# Mutating a minibinder against a bacterial SCP2 domain-containing protein

Target: MARLFTRELIDESIEVCNSDPAHLERAKLLTGKVILRALDCPGGTDVSVTYTFAGGKCEGYDFVEEPAPAPLRDKPFKPMLDGLARITANYGTFVKLDKGEIEPAAALNSPDYKIEGNMVMLMPLMQAVTSWTEKVRAVPKEY

Starting binder: QESALEKFLKKLAAKNYDFASPDFSESKKQKILREAKELLSDEEYKIFSDRFKHPKEFAIIIAFVKNQ

The two are predicted to dock like this:
């Protein structure tokens, strides 16, 4: 089993989502890039993953891993130019979300969980985000 | 520049409603929808009302507004 925020788990997660017709239908409005940054991952790294979506299907991703605290922490985010949204949190917060120990709305009350993006543009995409998240949570993994 | 939808979402966020609660009042939901229809364009109202129908997802949207 692969660890959360590794290339191996990301590859498995994409395959699960791309091969599920019900997911693809729920996610069909999602076109663009989404960035996730996990800080202080196991092994002392920060990870930035940029997914590329087209009509709900993930076409690929870019994976950056650097010793923490990494220069990637200082990279500015320009909405719509760099992507639809960028989500940043400590690795431990992503683990709690994946395990269902906290809900996404509760995570947004945490000072270390941050979403950057245009709220109005993101509102129609919430069904896609929910569907993706539910599918990925079901993938067996390590922490 | 802030849209009417953004202003309305901020107003709702300030109320601190628990939108995800199964006990969230139907009469309050209808009041919110009526206010939205009066204040938003037809296009913005469609975006709002489509998302408002999904309480857990809408609660995330409100939490995002508060986080901003």
């Amino acid at each position: 089993m692969a660890r959360l925020f590794t290339r191996e788990l990301i590859d498995e997660s994409i395959e699960v989502c791309n091969s599920d017709p019900a997911h693809l239908e729920r996610a069909k409005l999602l076109t663009g890039k989404v960035i996730l940054r996990a800080l202080d991952c196991p092994g002392g790294t920060d990870v930035s993953v940029t997914y590329t979506f087209a009509g709900g299907k993930c076409e690929g991703y870019d994976f950056v891993e650097e010793p923490a605290p990494a220069p990637l922490r200082d990279k500015p985010f320009k909405p719509m130019l760099d992507g639809l949204a960028r989500i940043t949190a400590n690795y431990g917060t992503f683990v709690k979300l994946d395990k269902g120990e906290i809900e996404p709305a509760a995570a947004l009350n945490s000072p270390d969980y941050k979403i950057e993006g245009n709220m109005v543009m993101l509102m129609p995409l919430m069904q896609a985000v929910t569907s993706w998240t539910e599918k990925v949570r079901a993938v067996p993994k390590e922490y | 520049q802030e849209s009417a939808l953004e202003k309305f979402l901020k107003k709702l966020a300030a109320k601190n409603y628990d939108f995800a609660s199964p006990d969230f009042s139907e009469s309050k939901k209808q009041k919110i929808l009526r206010e939205a229809k009066e204040l938003l364009s037809d296009e913005e109202y469609k975006i709002f009302s489509d998302r408002f129908k999904h309480p857990k997802e809408f609660a995330i949207i409100i939490a995002f507004v508060k986080n901003q």

All structures and binding effects here are computed predictions, so experiments might show something different.

## Design 1: p.Ile61Phe

Q: Is the p.Ile61Phe variant a poorer binder than its parent, the starting design?

A: Yes, it is predicted to be far poorer. Ile61, in binder helix 4, rests against target Met119, Met123 and Met126. With phenylalanine, no reliable binding pose emerges, suggesting that the larger, rigid ring fits this methionine patch badly.

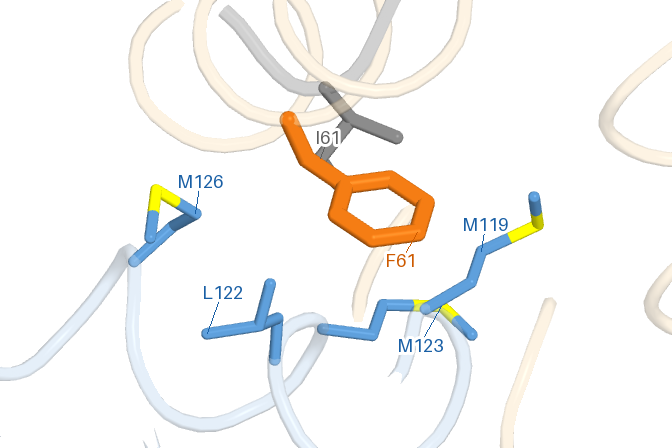
p.Ile61Phe near target Met119, Met123 and Met126, with the old side chain gray, the new one orange and target residues blue. The close-ups each come from a single predicted structure, whose polar contacts are dashed; the discussion ignores those that don't recur across predictions.

## Design 2: p.Asn67Asp

Q: Is p.Asn67Asp neutral as far as binding goes?

A: No, it is modelled as very detrimental. Asn67, in binder helix 4, hydrogen-bonds to the backbone of target Leu108. Aspartate replaces the amide donor with a negative charge, which may explain why this design has no convincing pose.

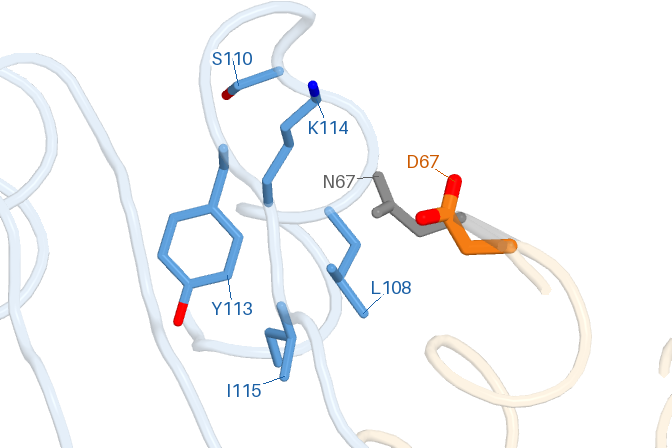
p.Asn67Asp near target Leu108, Ser110 and Ile115.

## Design 3: p.Arg51Val

Q: Could you tell me whether p.Arg51Val is likely to hurt the interaction?

A: No, it is expected to help, and this design becomes the parent. In binder helix 3, both residues touch target Met123. Compact, nonpolar valine probably suits that greasy neighbor better than long, charged arginine.

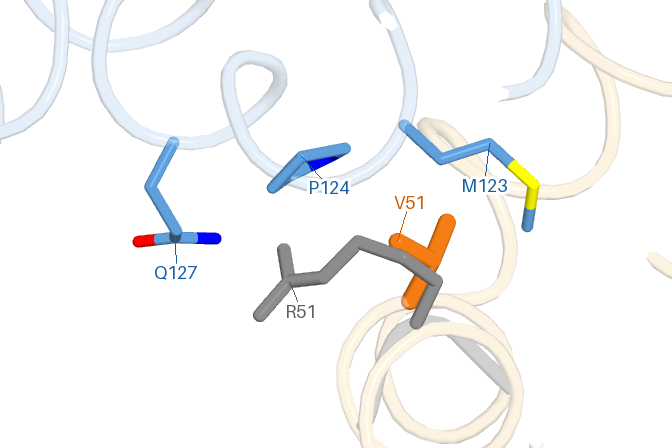
p.Arg51Val near target Met123, Pro124 and Gln127.

## Design 4: p.Gln30Glu

Q: True or false: p.Gln30Glu weakens binding.

A: False; predicted binding barely shifts, and the parent stays. Neither residue at this site in binder helix 2 makes lasting contact with the target.

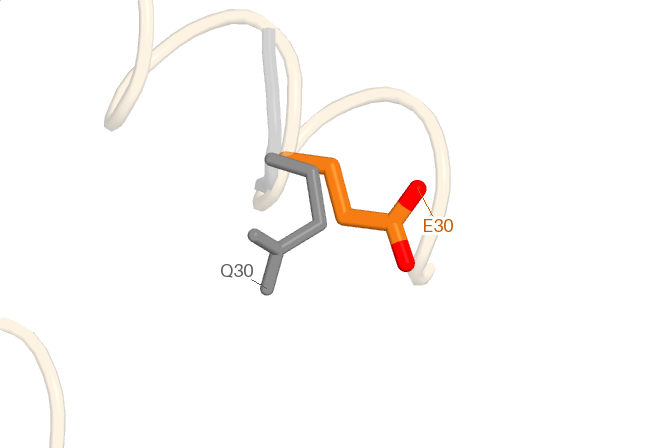
p.Gln30Glu, with no target residue near enough to draw.

## Design 5: p.Asp42Glu

Q: Is the p.Asp42Glu variant a poorer binder than the parent?

A: No, it is computed to be about equivalent, and is not kept. The mutation preserves the charge at a site in binder helix 3 that does not steadily engage the target.

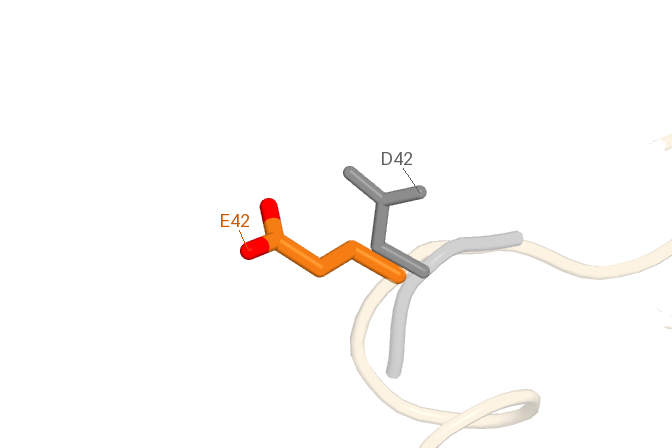
p.Asp42Glu, with no target residue within drawing range.

## Design 6: p.Ile47Glu

Q: Is p.Ile47Glu a neutral change for binding?

A: No, the predicted loss is large. Ile47, in binder helix 3, leans on target Met123, whereas glutamate only grazes Met123 and Val120. Trading nonpolar packing for a charge beside hydrophobic residues is the likely cost.

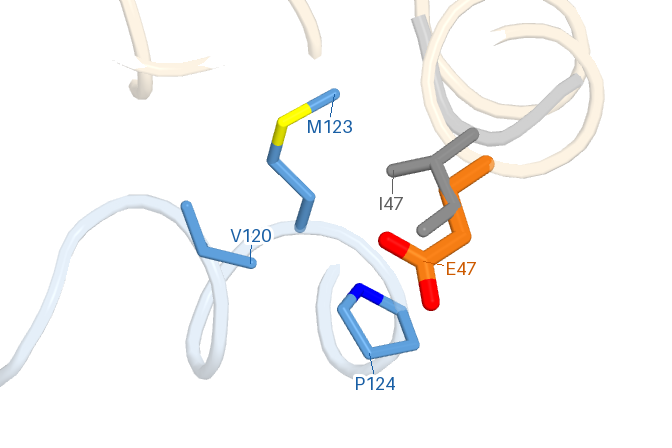
p.Ile47Glu near target Val120, Met123 and Pro124.

## Design 7: p.Leu9Gly

Q: Would you expect p.Leu9Gly to hurt the interaction?

A: Yes, it is predicted to hurt badly. Leu9, in binder helix 1, covers target Met119 and Met123. Glycine gives no dependable pose, presumably because it removes that packing and may loosen the helix.

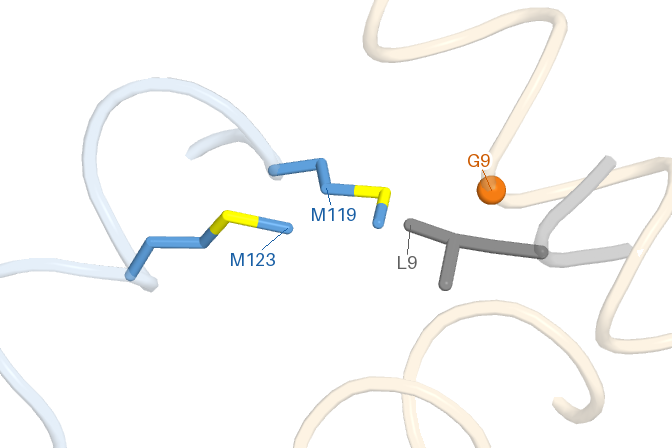
p.Leu9Gly near target Met119 and Met123.

## Design 8: p.Ala63Leu

Q: True or false: p.Ala63Leu makes a weaker binder.

A: True, modelled binding weakens. Ala63, in binder helix 4, fits against target Ala105 and Leu108. Leucine keeps only Leu108, and binder Asn67 loses its hydrogen bond to that residue's backbone. The extra bulk seems to shift the helix, and new contacts elsewhere do not compensate.

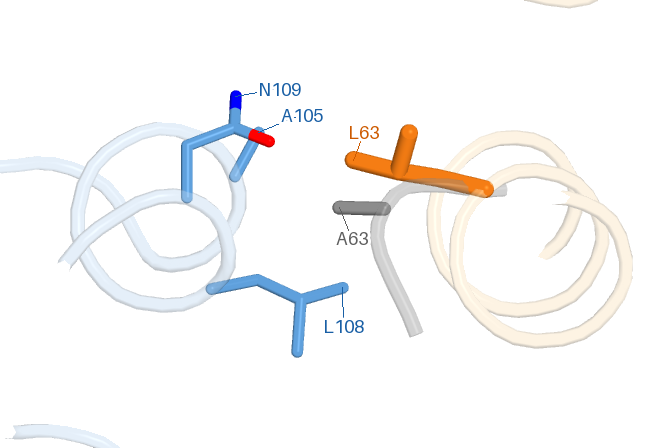
p.Ala63Leu near target Ala105, Leu108 and Asn109.

## Design 9: p.Glu57Asp

Q: Does the p.Glu57Asp variant bind more poorly than the parent?

A: Yes, it is predicted to be poorer. In binder helix 4, both acids touch target Met126 and hydrogen-bond to Thr130, so the contacts do not explain the loss. Perhaps the shorter aspartate reaches them less comfortably.

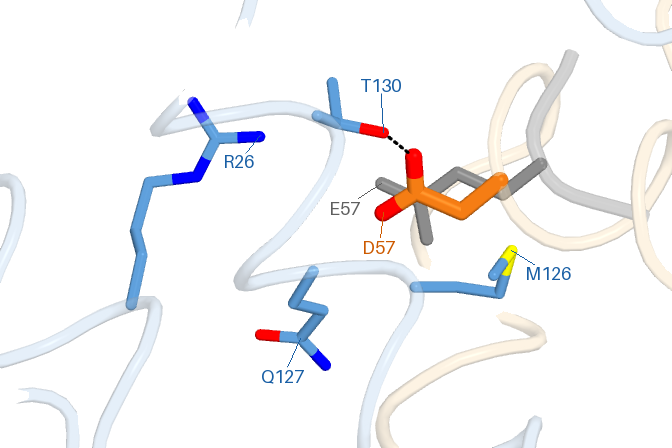
p.Glu57Asp near target Arg26, Met126 and Thr130.

## Design 10: p.Phe64Glu

Q: Is p.Phe64Glu neutral for binding?

A: No, it is computed to be highly detrimental. Phe64, in binder helix 4, lies against target Ile115, Gly117 and Met119. Glutamate leaves the binder's placement uncertain, probably because burying a charge on this nonpolar surface is costly.

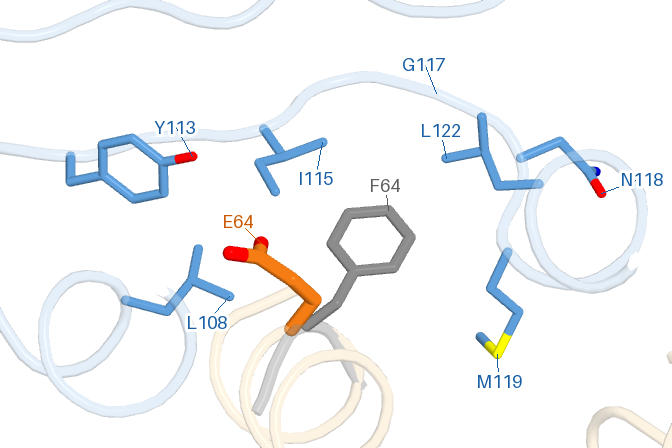
p.Phe64Glu laid onto the parent's pose, near target Ile115, Gly117 and Met119.

## Design 11: p.Ile60Arg

Q: Could you say whether p.Ile60Arg is likely to harm the interaction?

A: Yes, severe harm is predicted. Ile60, in binder helix 4, nestles among target Pro104, Ala105 and Met126. Arginine yields no trustworthy pose, and is plausibly too long and too polar for that space.

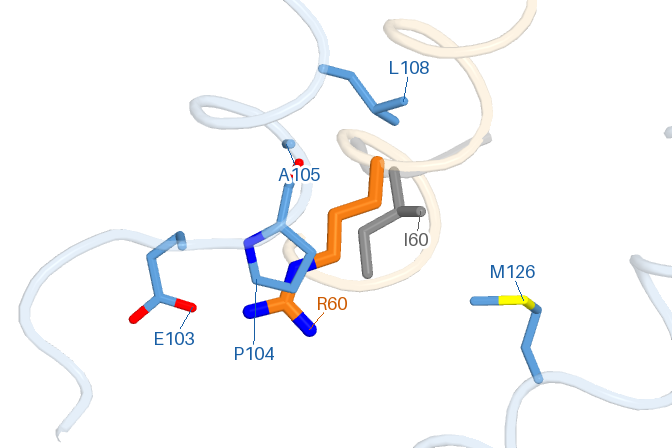
p.Ile60Arg laid onto the parent's pose, near target Pro104, Ala105 and Met126.

## Design 12: p.Glu57His

Q: True or false: p.Glu57His weakens binding.

A: False; computed binding hardly moves, and the parent stays. Histidine retains glutamate's contact with target Met126 and its hydrogen bond to Thr130, and also touches Gln127. A negative charge therefore seems dispensable here.

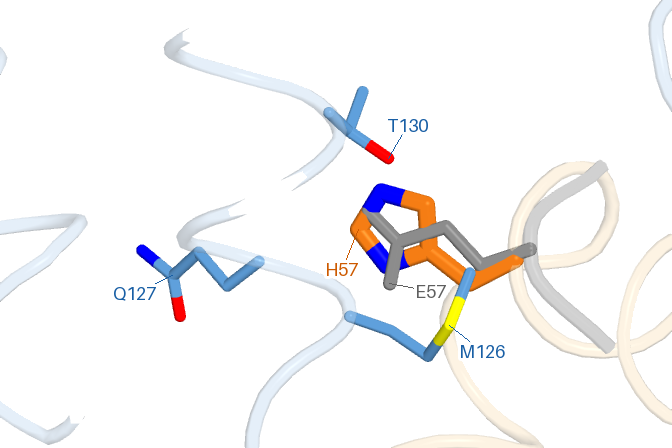
p.Glu57His near target Met126, Gln127 and Thr130.

## Design 13: p.Phe64Tyr

Q: Is the p.Phe64Tyr variant a poorer binder than the parent?

A: Yes, it is modelled as poorer. Tyrosine still meets target Ile115 and Met119 and adds a hydrogen bond to the Gly117 backbone, but binder Ile60 loses contact with target Ala105. Making room for the hydroxyl may cost more than its bond returns.

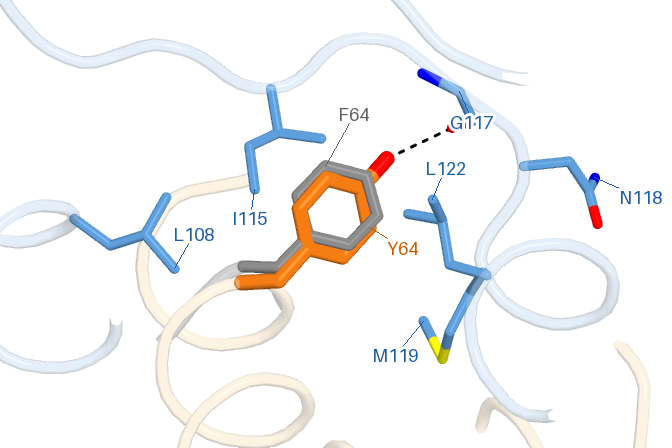
p.Phe64Tyr near target Ile115, Gly117 and Met119.

## Design 14: p.Glu57Lys

Q: Is p.Glu57Lys neutral as far as binding goes?

A: No, it is predicted to be very damaging. Glutamate engages target Met126 and Thr130, while lysine gives no credible pose. Since mostly uncharged histidine is tolerated, the positive charge may be the problem, perhaps through repulsion from nearby target Arg26.

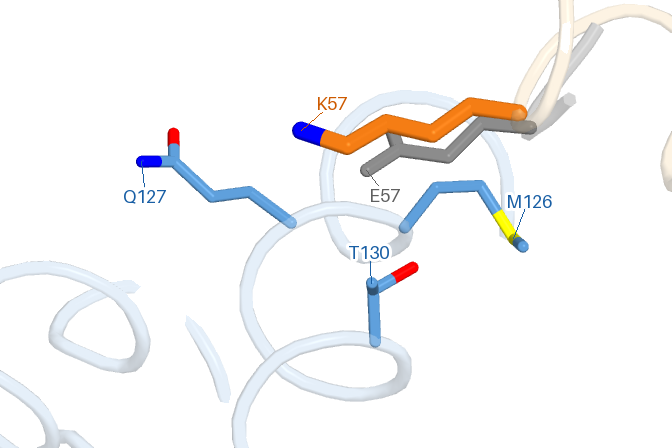
p.Glu57Lys near target Met126, Gln127 and Thr130.

## Design 15: p.Leu9Ile

Q: Would you let me know whether p.Leu9Ile is likely to hurt the interaction?

A: No, it is expected to help, and joins p.Arg51Val in the parent. Both isomers contact target Met119 and Met123. Binder Phe64 gains contact with target Leu122, but this also happens in poorer designs, so the contacts leave the benefit unexplained.

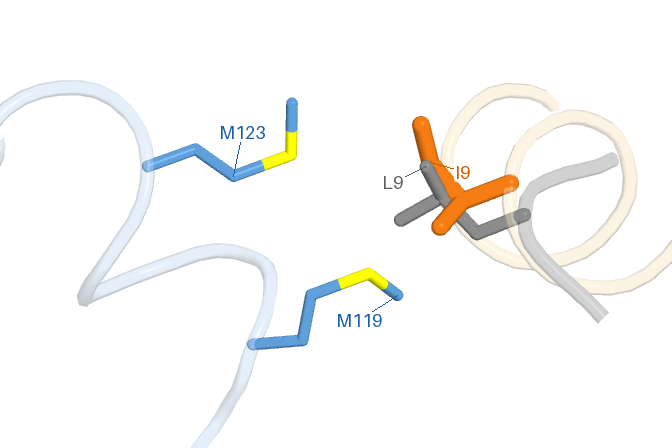
p.Leu9Ile near target Met119 and Met123.

## Design 16: p.Ile61Phe

Q: True or false: p.Ile61Phe weakens binding in the parent carrying Val51 and Ile9.

A: True, predicted binding weakens. This time the ring keeps isoleucine's contacts with target Met119, Met123 and Met126. Despite some gains elsewhere, binder Lys56 loses its salt bridge to target Glu103, and binder Glu57 its hydrogen bond to target Thr130. The ring may push helix 4 out of position.

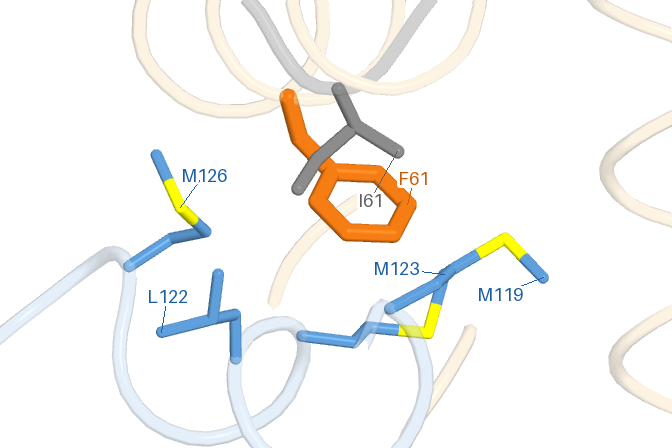
p.Ile61Phe near target Met119, Met123 and Met126.

## Design 17: p.Phe64Gly

Q: Is the p.Phe64Gly variant a poorer binder than the parent?

A: No, it is predicted to be far better, and is kept. The ring contacts target Ile115, Gly117, Met119 and Leu122, whereas glycine merely brushes Leu108 and Met119. Hydrogen bonds form from binder Glu6 to target Asn118 and from binder Gln68 to the target Ile115 backbone, although binder His54 loses its bond to target Gln127. Binder Ile9 trades target Met119 for Val120. Removing the ring may let the surrounding residues settle more favorably.

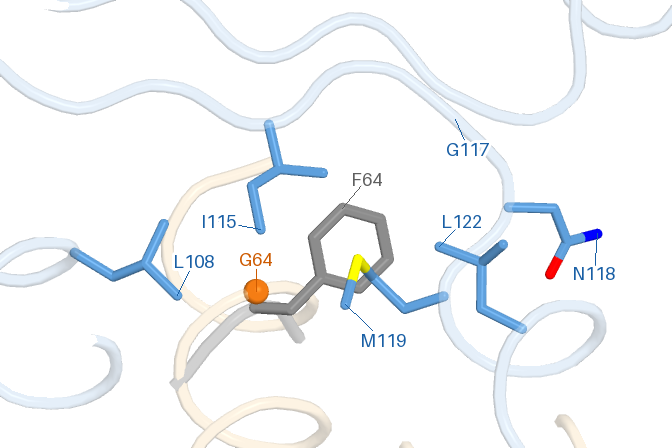
p.Phe64Gly near target Leu108, Ile115 and Met119.

## Combining p.Leu9Ile, p.Arg51Val and p.Phe64Gly

Design 17 is the best overall. It has a confidently modelled interface and is predicted to bind far better than the start.

Final binder: QESALEKFIKKLAAKNYDFASPDFSESKKQKILREAKELLSDEEYKIFSDVFKHPKEFAIIIAGVKNQ

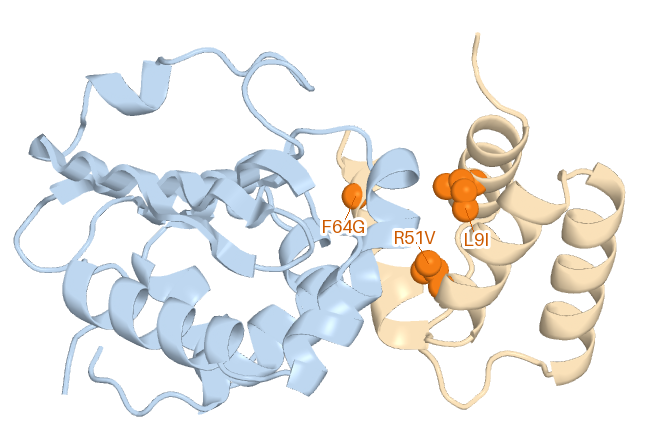
The final complex, with the target pale blue, the binder pale orange and side chains that differ from the start as orange spheres.

## What the predictions favor

The target's patch of Met119, Val120, Met123, Pro124 and Met126 favors aliphatic partners: binder Ile9, Ile47, Val51, Ile60 and Ile61. Small residues do best at binder positions 63 and 64, with alanine facing target Ala105 and Leu108 and glycine beside it.

Around this core, the predictions favor hydrogen bonding from binder Asn67 to the target Leu108 backbone, and from glutamate or histidine at binder position 57 to target Thr130.

In the binder, they argue against a negative charge at 47, 64 or 67, a positive charge at 57 or 60, a shorter acid at 57, glycine at 9, and added bulk at 61, 63 or 64.